Designing a minibinder against the toxin HicA

A methionine near the acidic C-terminus of HicA, a toxin from Bacillota, is the most distinctive residue of this site. It belongs to a largely helical surface where leucines and isoleucines mix with charged and polar side chains.

Target sequence: MGKLEKLLQKIINNPNHVKFEELDKILTRSGFKRRQPRKGSSHYVYKKGDRILTVPFHEPHIKAHYVKEAILALEGVMDDE

Starting 90-residue minibinder: SPSSLSKEEMIMLMRRAFLLLLLAWDEGRKVSAKKAIKFGESFAKGKGKDVKAFRKFAKKNVDASFSKDITSKKELKRQMKKALKKMKNQ

Predicted starting complex, target first:
């Protein structure tokens, strides 16, 4: 199993224990483009076509709600051409 | 003891399994119905769900939708959509 496959499997199985860099890697490798946060903001915006995700930076882990939203968006990518 | 899976839950798990299969494809790795079903089983197991029920449902619907030789990402996506449509019609 490839490193990205293992990482995505881990994220799906453990949405409460996901580091920002882990989710960032999956999103960017899946074709989302990350925008730099506005000055003073910790909210990263990811865009692919009409899909927009906002992921607030948080340590040690991203809040699970945002991980779950990212997983739903990634599932939607299967419908793209 | 494992919890039961609704049809909708099994379809959701299979969509997640197909997402992993697309990543495998993008990394130049072999893909197959069997690999996708194993991914879905892992998700079912991680949620404490009935893996045997999932496997039976997935094999019935995914094996018939996948060819042995998948030569493009477009064809892989087409076969994934075929499998998901078949599952919805169960």
């Amino acid at each position: 199993m490839g490193k990205l496959e293992k990482l995505l499997q881990k994220i799906i199985n453990n949405p409460n224990h996901v580091k920002f860099e882990e989710l960032d890697k999956i999103l960017t490798r899946s074709g989302f483009k990350r925008r730099q946060p506005r000055k003073g903001s910790s909210h990263y915006v990811y865009k692919k076509g009409d899909r927009i995700l906002t992921v607030p930076f948080h340590e040690p882990h991203i809040k699970a709600h945002y991980v779950k939203e990212a997983i739903l968006a990634l599932e939607g990518v299967m419908d793209d051409e | 003891s494992p919890s039961s899976l609704s049809k909708e839950e099994m379809i959701m798990l299979m969509r997640r399994a197909f997402l992993l299969l697309l990543l495998a494809w993008d990394e130049g790795r072999k893909v197959s119905a069997k690999k996708a079903i194993k991914f879905g089983e892992s998700f079912a197991k991680g949620k404490g769900k009935d893996v045997k029920a999932f496997r039976k449902f997935a094999k019935k619907n995914v094996d018939a939708s996948f060819s042995k030789d998948i030569t493009s990402k477009k064809e892989l996506k087409r076969q994934m959509k075929k499998a998901l449509k078949k599952m919805k019609n169960q």

All structures and outcomes here are computed predictions rather than measurements.

That methionine is target M78. At the start, binder helix 1 lies across target L4, L8, I12, L74 and M78, helix 2 meets the target's N-terminal region, and helix 4 reaches its acidic tail. Each candidate is made from the best design so far, called the parent, and compared with it. Every replacement is in the binder.

1. The R15E candidate is predicted to be a far weaker binder than the parent. On helix 1, R15 forms a salt bridge with target D79, hydrogen-bonds to the backbone of target E75 and rests against target M78. Glutamate puts negative charge beside this acidic stretch, and repulsion probably explains why no reliable pose emerges. R15 stays.

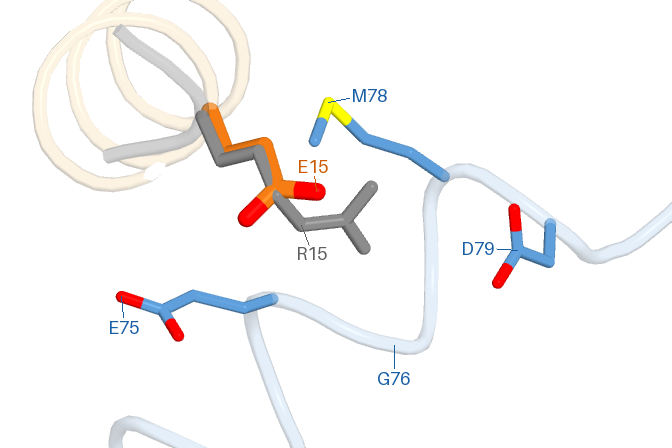
R15E near target E75, M78 and D79, with the old side chain in gray, the new one in orange and target residues in blue. Throughout, dashed lines are the polar contacts of just the one model drawn; the text counts only contacts that most of the models share.

2. With R15W, E27Y and F43M together, predicted affinity is severely compromised. Tryptophan cannot keep the salt bridge to target D79, tyrosine removes a like charge near target E5, and methionine alters the helix 2 contact with target Q9, I12 and N13. The complex cannot be modelled confidently, so the loss cannot be traced to any one of them. None is kept.

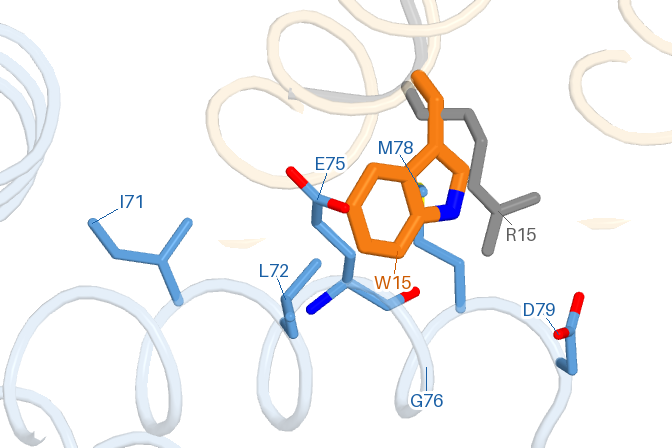
R15W, laid onto the earlier design's pose, near target I71, E75, M78 and D79.

3. Next to the parent, R16N is expected to bind worse. R16 on helix 1 lies against target I12 and pairs with target E75. Asparagine is shorter and neutral, so it plausibly lacks both the reach and the charge, although its pose is uncertain. R16 stays.

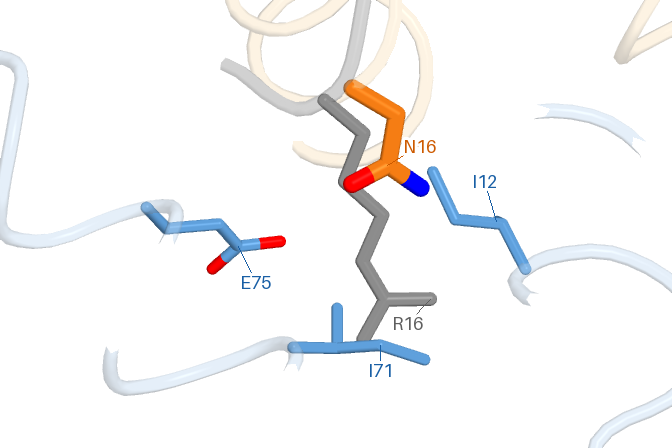
R16N beside target I12, I71 and E75.

4. The L21A form performs better than the parent in the prediction. Neither side chain at this helix 1 position touches HicA steadily, but binder K77 gains a hydrogen bond to the backbone of target V77. The smaller residue may let the helices settle differently, though the contacts do not establish that. L21A is carried forward.

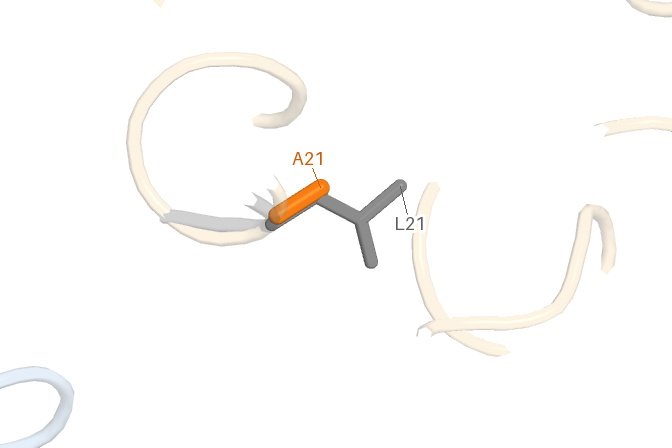
L21A, with no target residue close enough to be drawn.

5. The R29P candidate is modelled as the weaker binder. Binder R29 sits in a loop and, in this parent, forms a salt bridge with target E5. Proline makes no lasting contact, and binder F39 also loses target M1. New contacts from binder E27 and K81 apparently do not compensate, so the arginine stays.

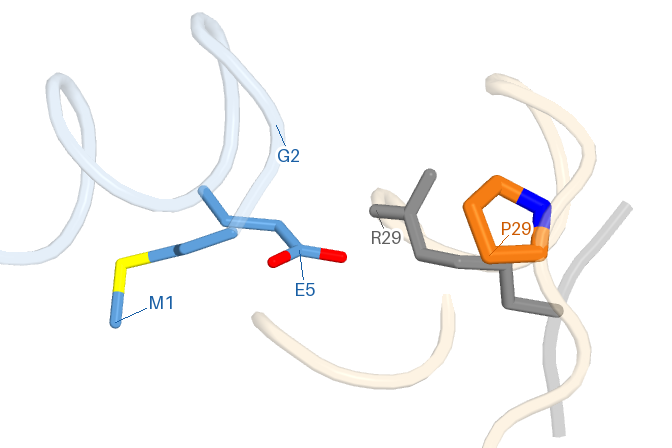
Binder R29P near target M1, G2 and E5.

6. Predicted affinity for F18Y drops sharply. F18 on helix 1 only grazes target M78, and the tyrosine version has no dependable pose. The added hydroxyl may be poorly accommodated in nonpolar surroundings, but so light a contact does not explain so large a loss. F18 stays.

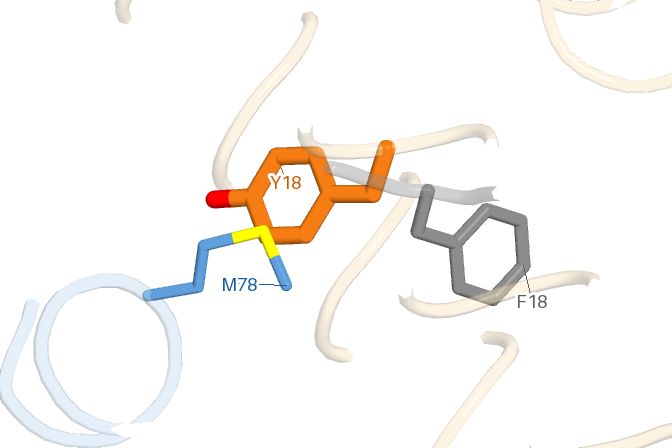
F18Y beside target M78.

7. Compared with the parent, A24H is predicted to bind worse. A24 on helix 1 sits against target E5, where a methyl group may fit more easily than an imidazole ring. Crowding is only an inference, because the candidate cannot be placed with confidence. A24 stays.

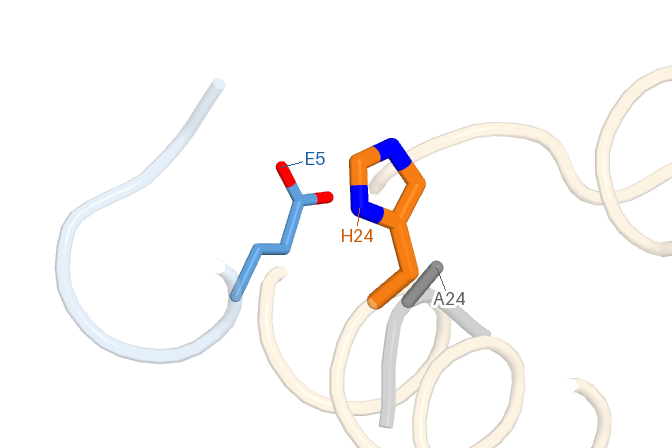
A24H beside target E5.

8. Against HicA, the F43L form is computed to perform far better than the parent. Leucine on helix 2 keeps the packing with target Q9 and I12 and gives up that with target N13, which binder K47 now touches and hydrogen-bonds through its backbone. Binder E27 trades its unfavorable closeness to target E5 for a salt bridge with target R29. The smaller side chain seems to allow better seating, even though binder S42 and K77 lose hydrogen bonds. F43L joins the parent.

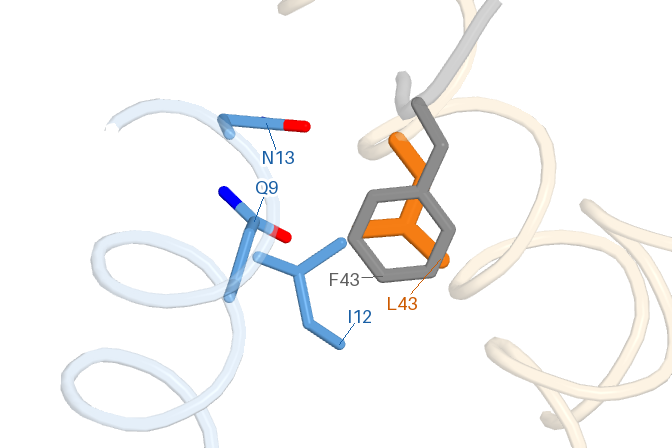
F43L with target Q9, I12 and N13.

9. The L22R candidate is predicted to be a much weaker binder. L22 on helix 1 makes a nonpolar contact with target M78, while the arginine version yields no trustworthy pose. A long, charged side chain probably suits the methionine's surroundings poorly. L22 stays.

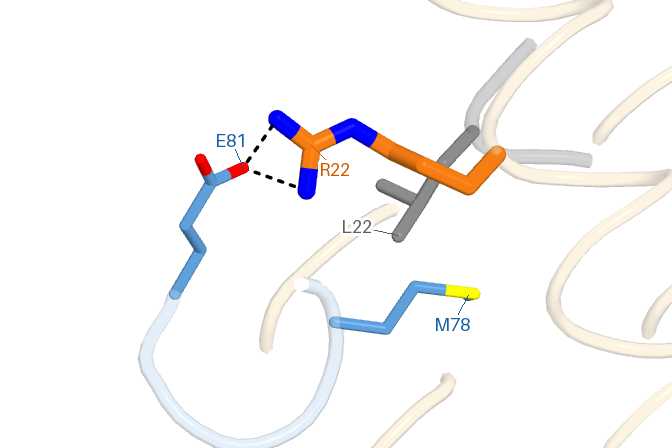
L22R near target M78 and E81.

10. Predicted affinity for L19I is essentially unaltered. This helix 1 residue keeps target L74 and exchanges target L8 for E75, while binder L84 takes over from L22 against target M78. These trades appear to balance, and the parent is unchanged.

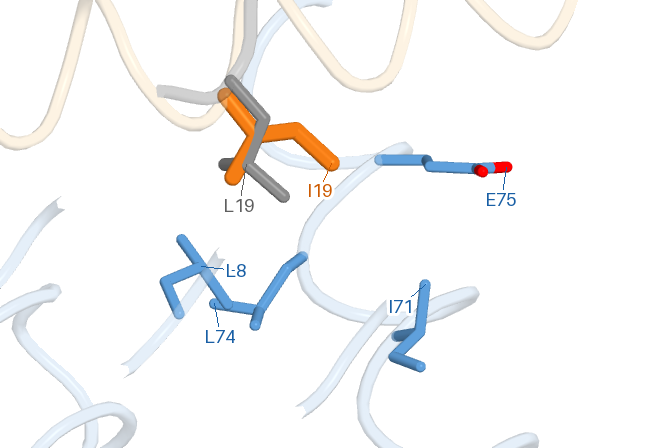
L19I among target L8, I71, L74 and E75.

11. Next to the parent, the candidate with L19A, L43G and K74I is expected to bind far worse. A19 touches target E75 and M78 instead of L8 and L74, and G43 hardly reaches target I12. Position 74 on binder helix 4 has no steady contact in either form. Lost hydrophobic packing is the likely cause, though no replacement is tested alone. All are discarded.

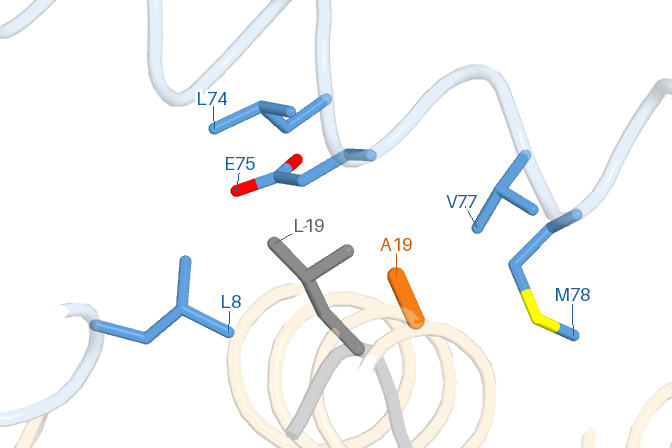
L19A with target L8, L74, E75, V77 and M78.

12. The form combining L19I, L20V and E27N, all on helix 1, outperforms the parent in the prediction. I19 meets target I12, L74 and E75, and V20 keeps leucine's contacts with target E5, L8 and Q9. N27 replaces the salt bridge to target R29 with hydrogen bonds to its side chain and backbone. Since L19I alone makes little difference, the gain probably involves the other replacements or the combination. All three are carried forward.

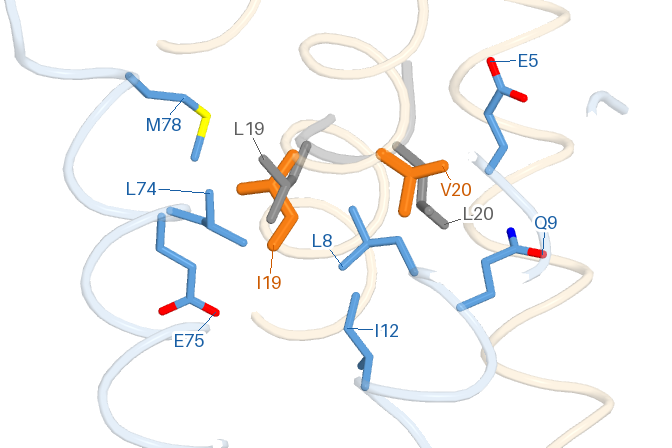
L19I and L20V with target E5, L8, Q9, I12, L74 and E75.

13. The V20Y candidate is modelled as neither stronger nor weaker than the parent. Tyrosine leaves target L8 and Q9, reaches target M1 and hydrogen-bonds to target E5. Nearby, binder I19 picks up target L8 as binder L23 loses it. The interface seems able to rearrange around a larger residue here. V20 stays.

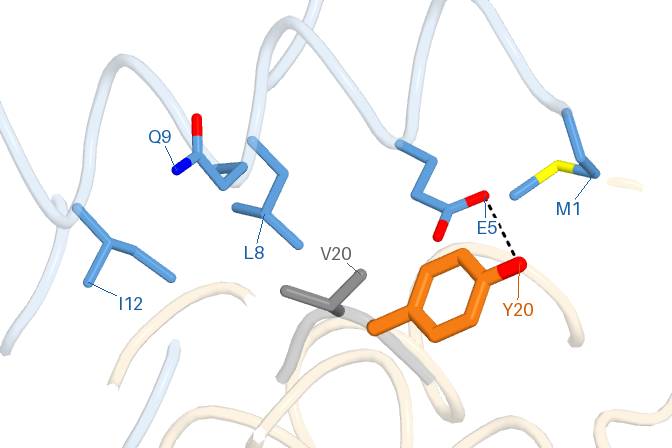
V20Y near target M1, E5, L8, Q9 and I12.

14. With I19L, V20L and K47S, predicted affinity is compromised. The restored leucines make their earlier contacts, but serine on helix 2 only brushes target N13 and loses lysine's hydrogen bond to its backbone. Binder N27 also loses part of its hold on target R29. Serine's short reach may matter, though its effect cannot be separated from the reversions. The parent stands.

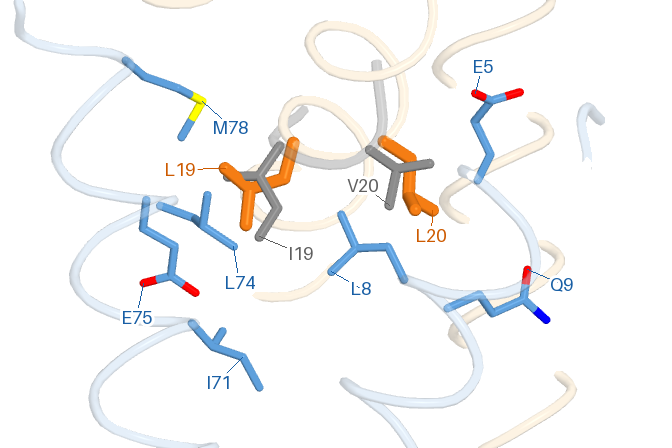
I19L and V20L with target E5, L8, Q9, L74 and E75.

15. Relative to the parent, D26P is predicted to bind far worse. D26 only skims target R29, S30 and K48, and proline makes no steady contact. Proline lacks the backbone NH that a helix uses for hydrogen bonding, so it may distort helix 1. In keeping with that, binder F18 loses target M78 and binder I19 loses target I12 and L74. D26 stays.

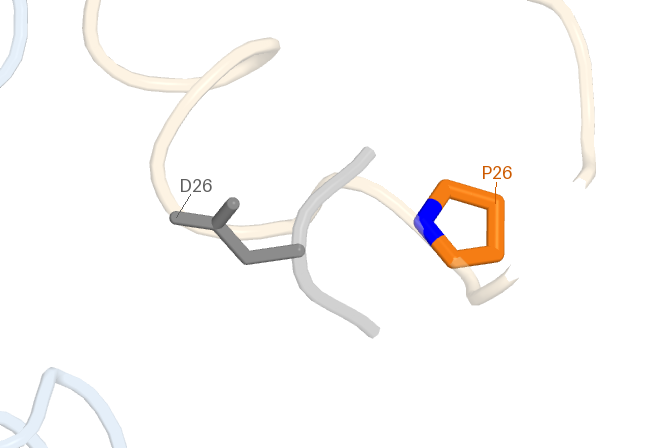
D26P, with the old binder laid onto the new pose and no target residue close enough to be drawn.

16. The R16K form is computed to perform on a par with the parent. Lysine preserves the contact with target I12 and the salt bridge to target E75, and also touches target I71. Taken with R16N, this suggests that a long, positive side chain is what counts. R16 stays.

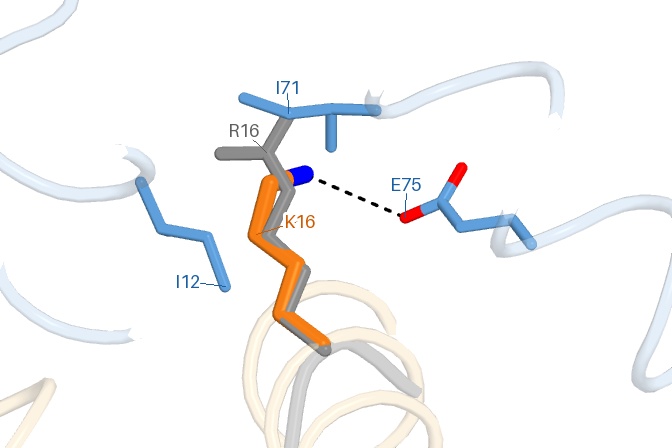
R16K beside target I12, I71 and E75.

17. The candidate with F18I, D26K and L84I is predicted to be the weaker binder. I18 still meets target M78 and K26 settles against target S30, but on binder helix 4 both position 84 and M80 lose target M78. Thinner packing around the methionine is a plausible cause, though no replacement is isolated. None is kept.

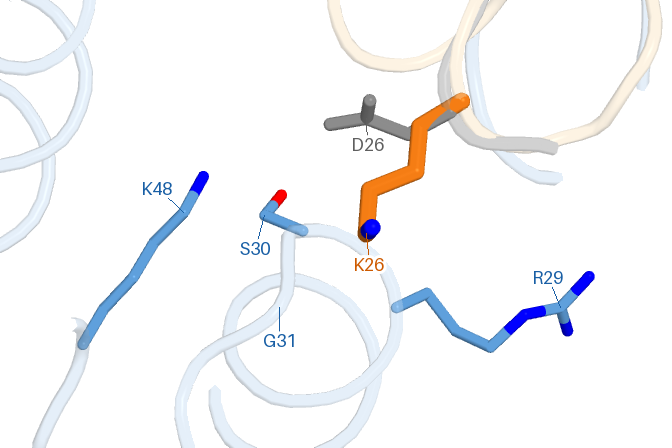
D26K near target R29, S30, G31 and K48.

The best design is candidate 12, which carries L19I, L20V, L21A, E27N and F43L. It is predicted to bind far better than the start, and its interface is modelled with confidence.

Final sequence: SPSSLSKEEMIMLMRRAFIVALLAWDNGRKVSAKKAIKFGESLAKGKGKDVKAFRKFAKKNVDASFSKDITSKKELKRQMKKALKKMKNQ

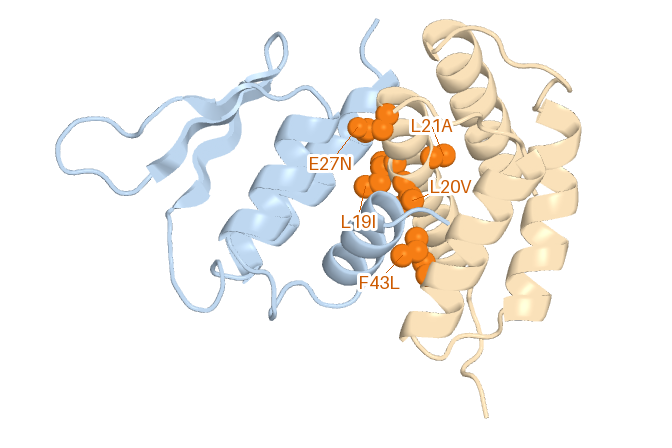
The whole final complex, with the target in pale blue, the binder in pale orange and side chains that differ from the start as orange spheres.

For this target, the predictions favor a nonpolar face on binder helix 1, with positions 19, 20 and 23 covering target L4, L8, I12 and L74. Leucine or isoleucine suits position 19, and position 20 accepts leucine, valine or tyrosine. Binder F18, L22, M80 and L84 surround target M78. Leucine is preferred to phenylalanine at binder position 43, and alanine to leucine at 21, away from direct contact.

Around that core, the predictions favor complementary polar residues on the binder: R15 by the acidic tail, arginine or lysine at 16 for target E75, R29 for target E5, N27 for target R29 and K47 for target N13. The last two are supported only by combined replacements. The things to avoid are negative charge at binder position 15, a short neutral residue at 16, tyrosine at 18, arginine at 22, histidine's bulk at 24, proline at 26 or 29, and probably very small residues at 19 and 43.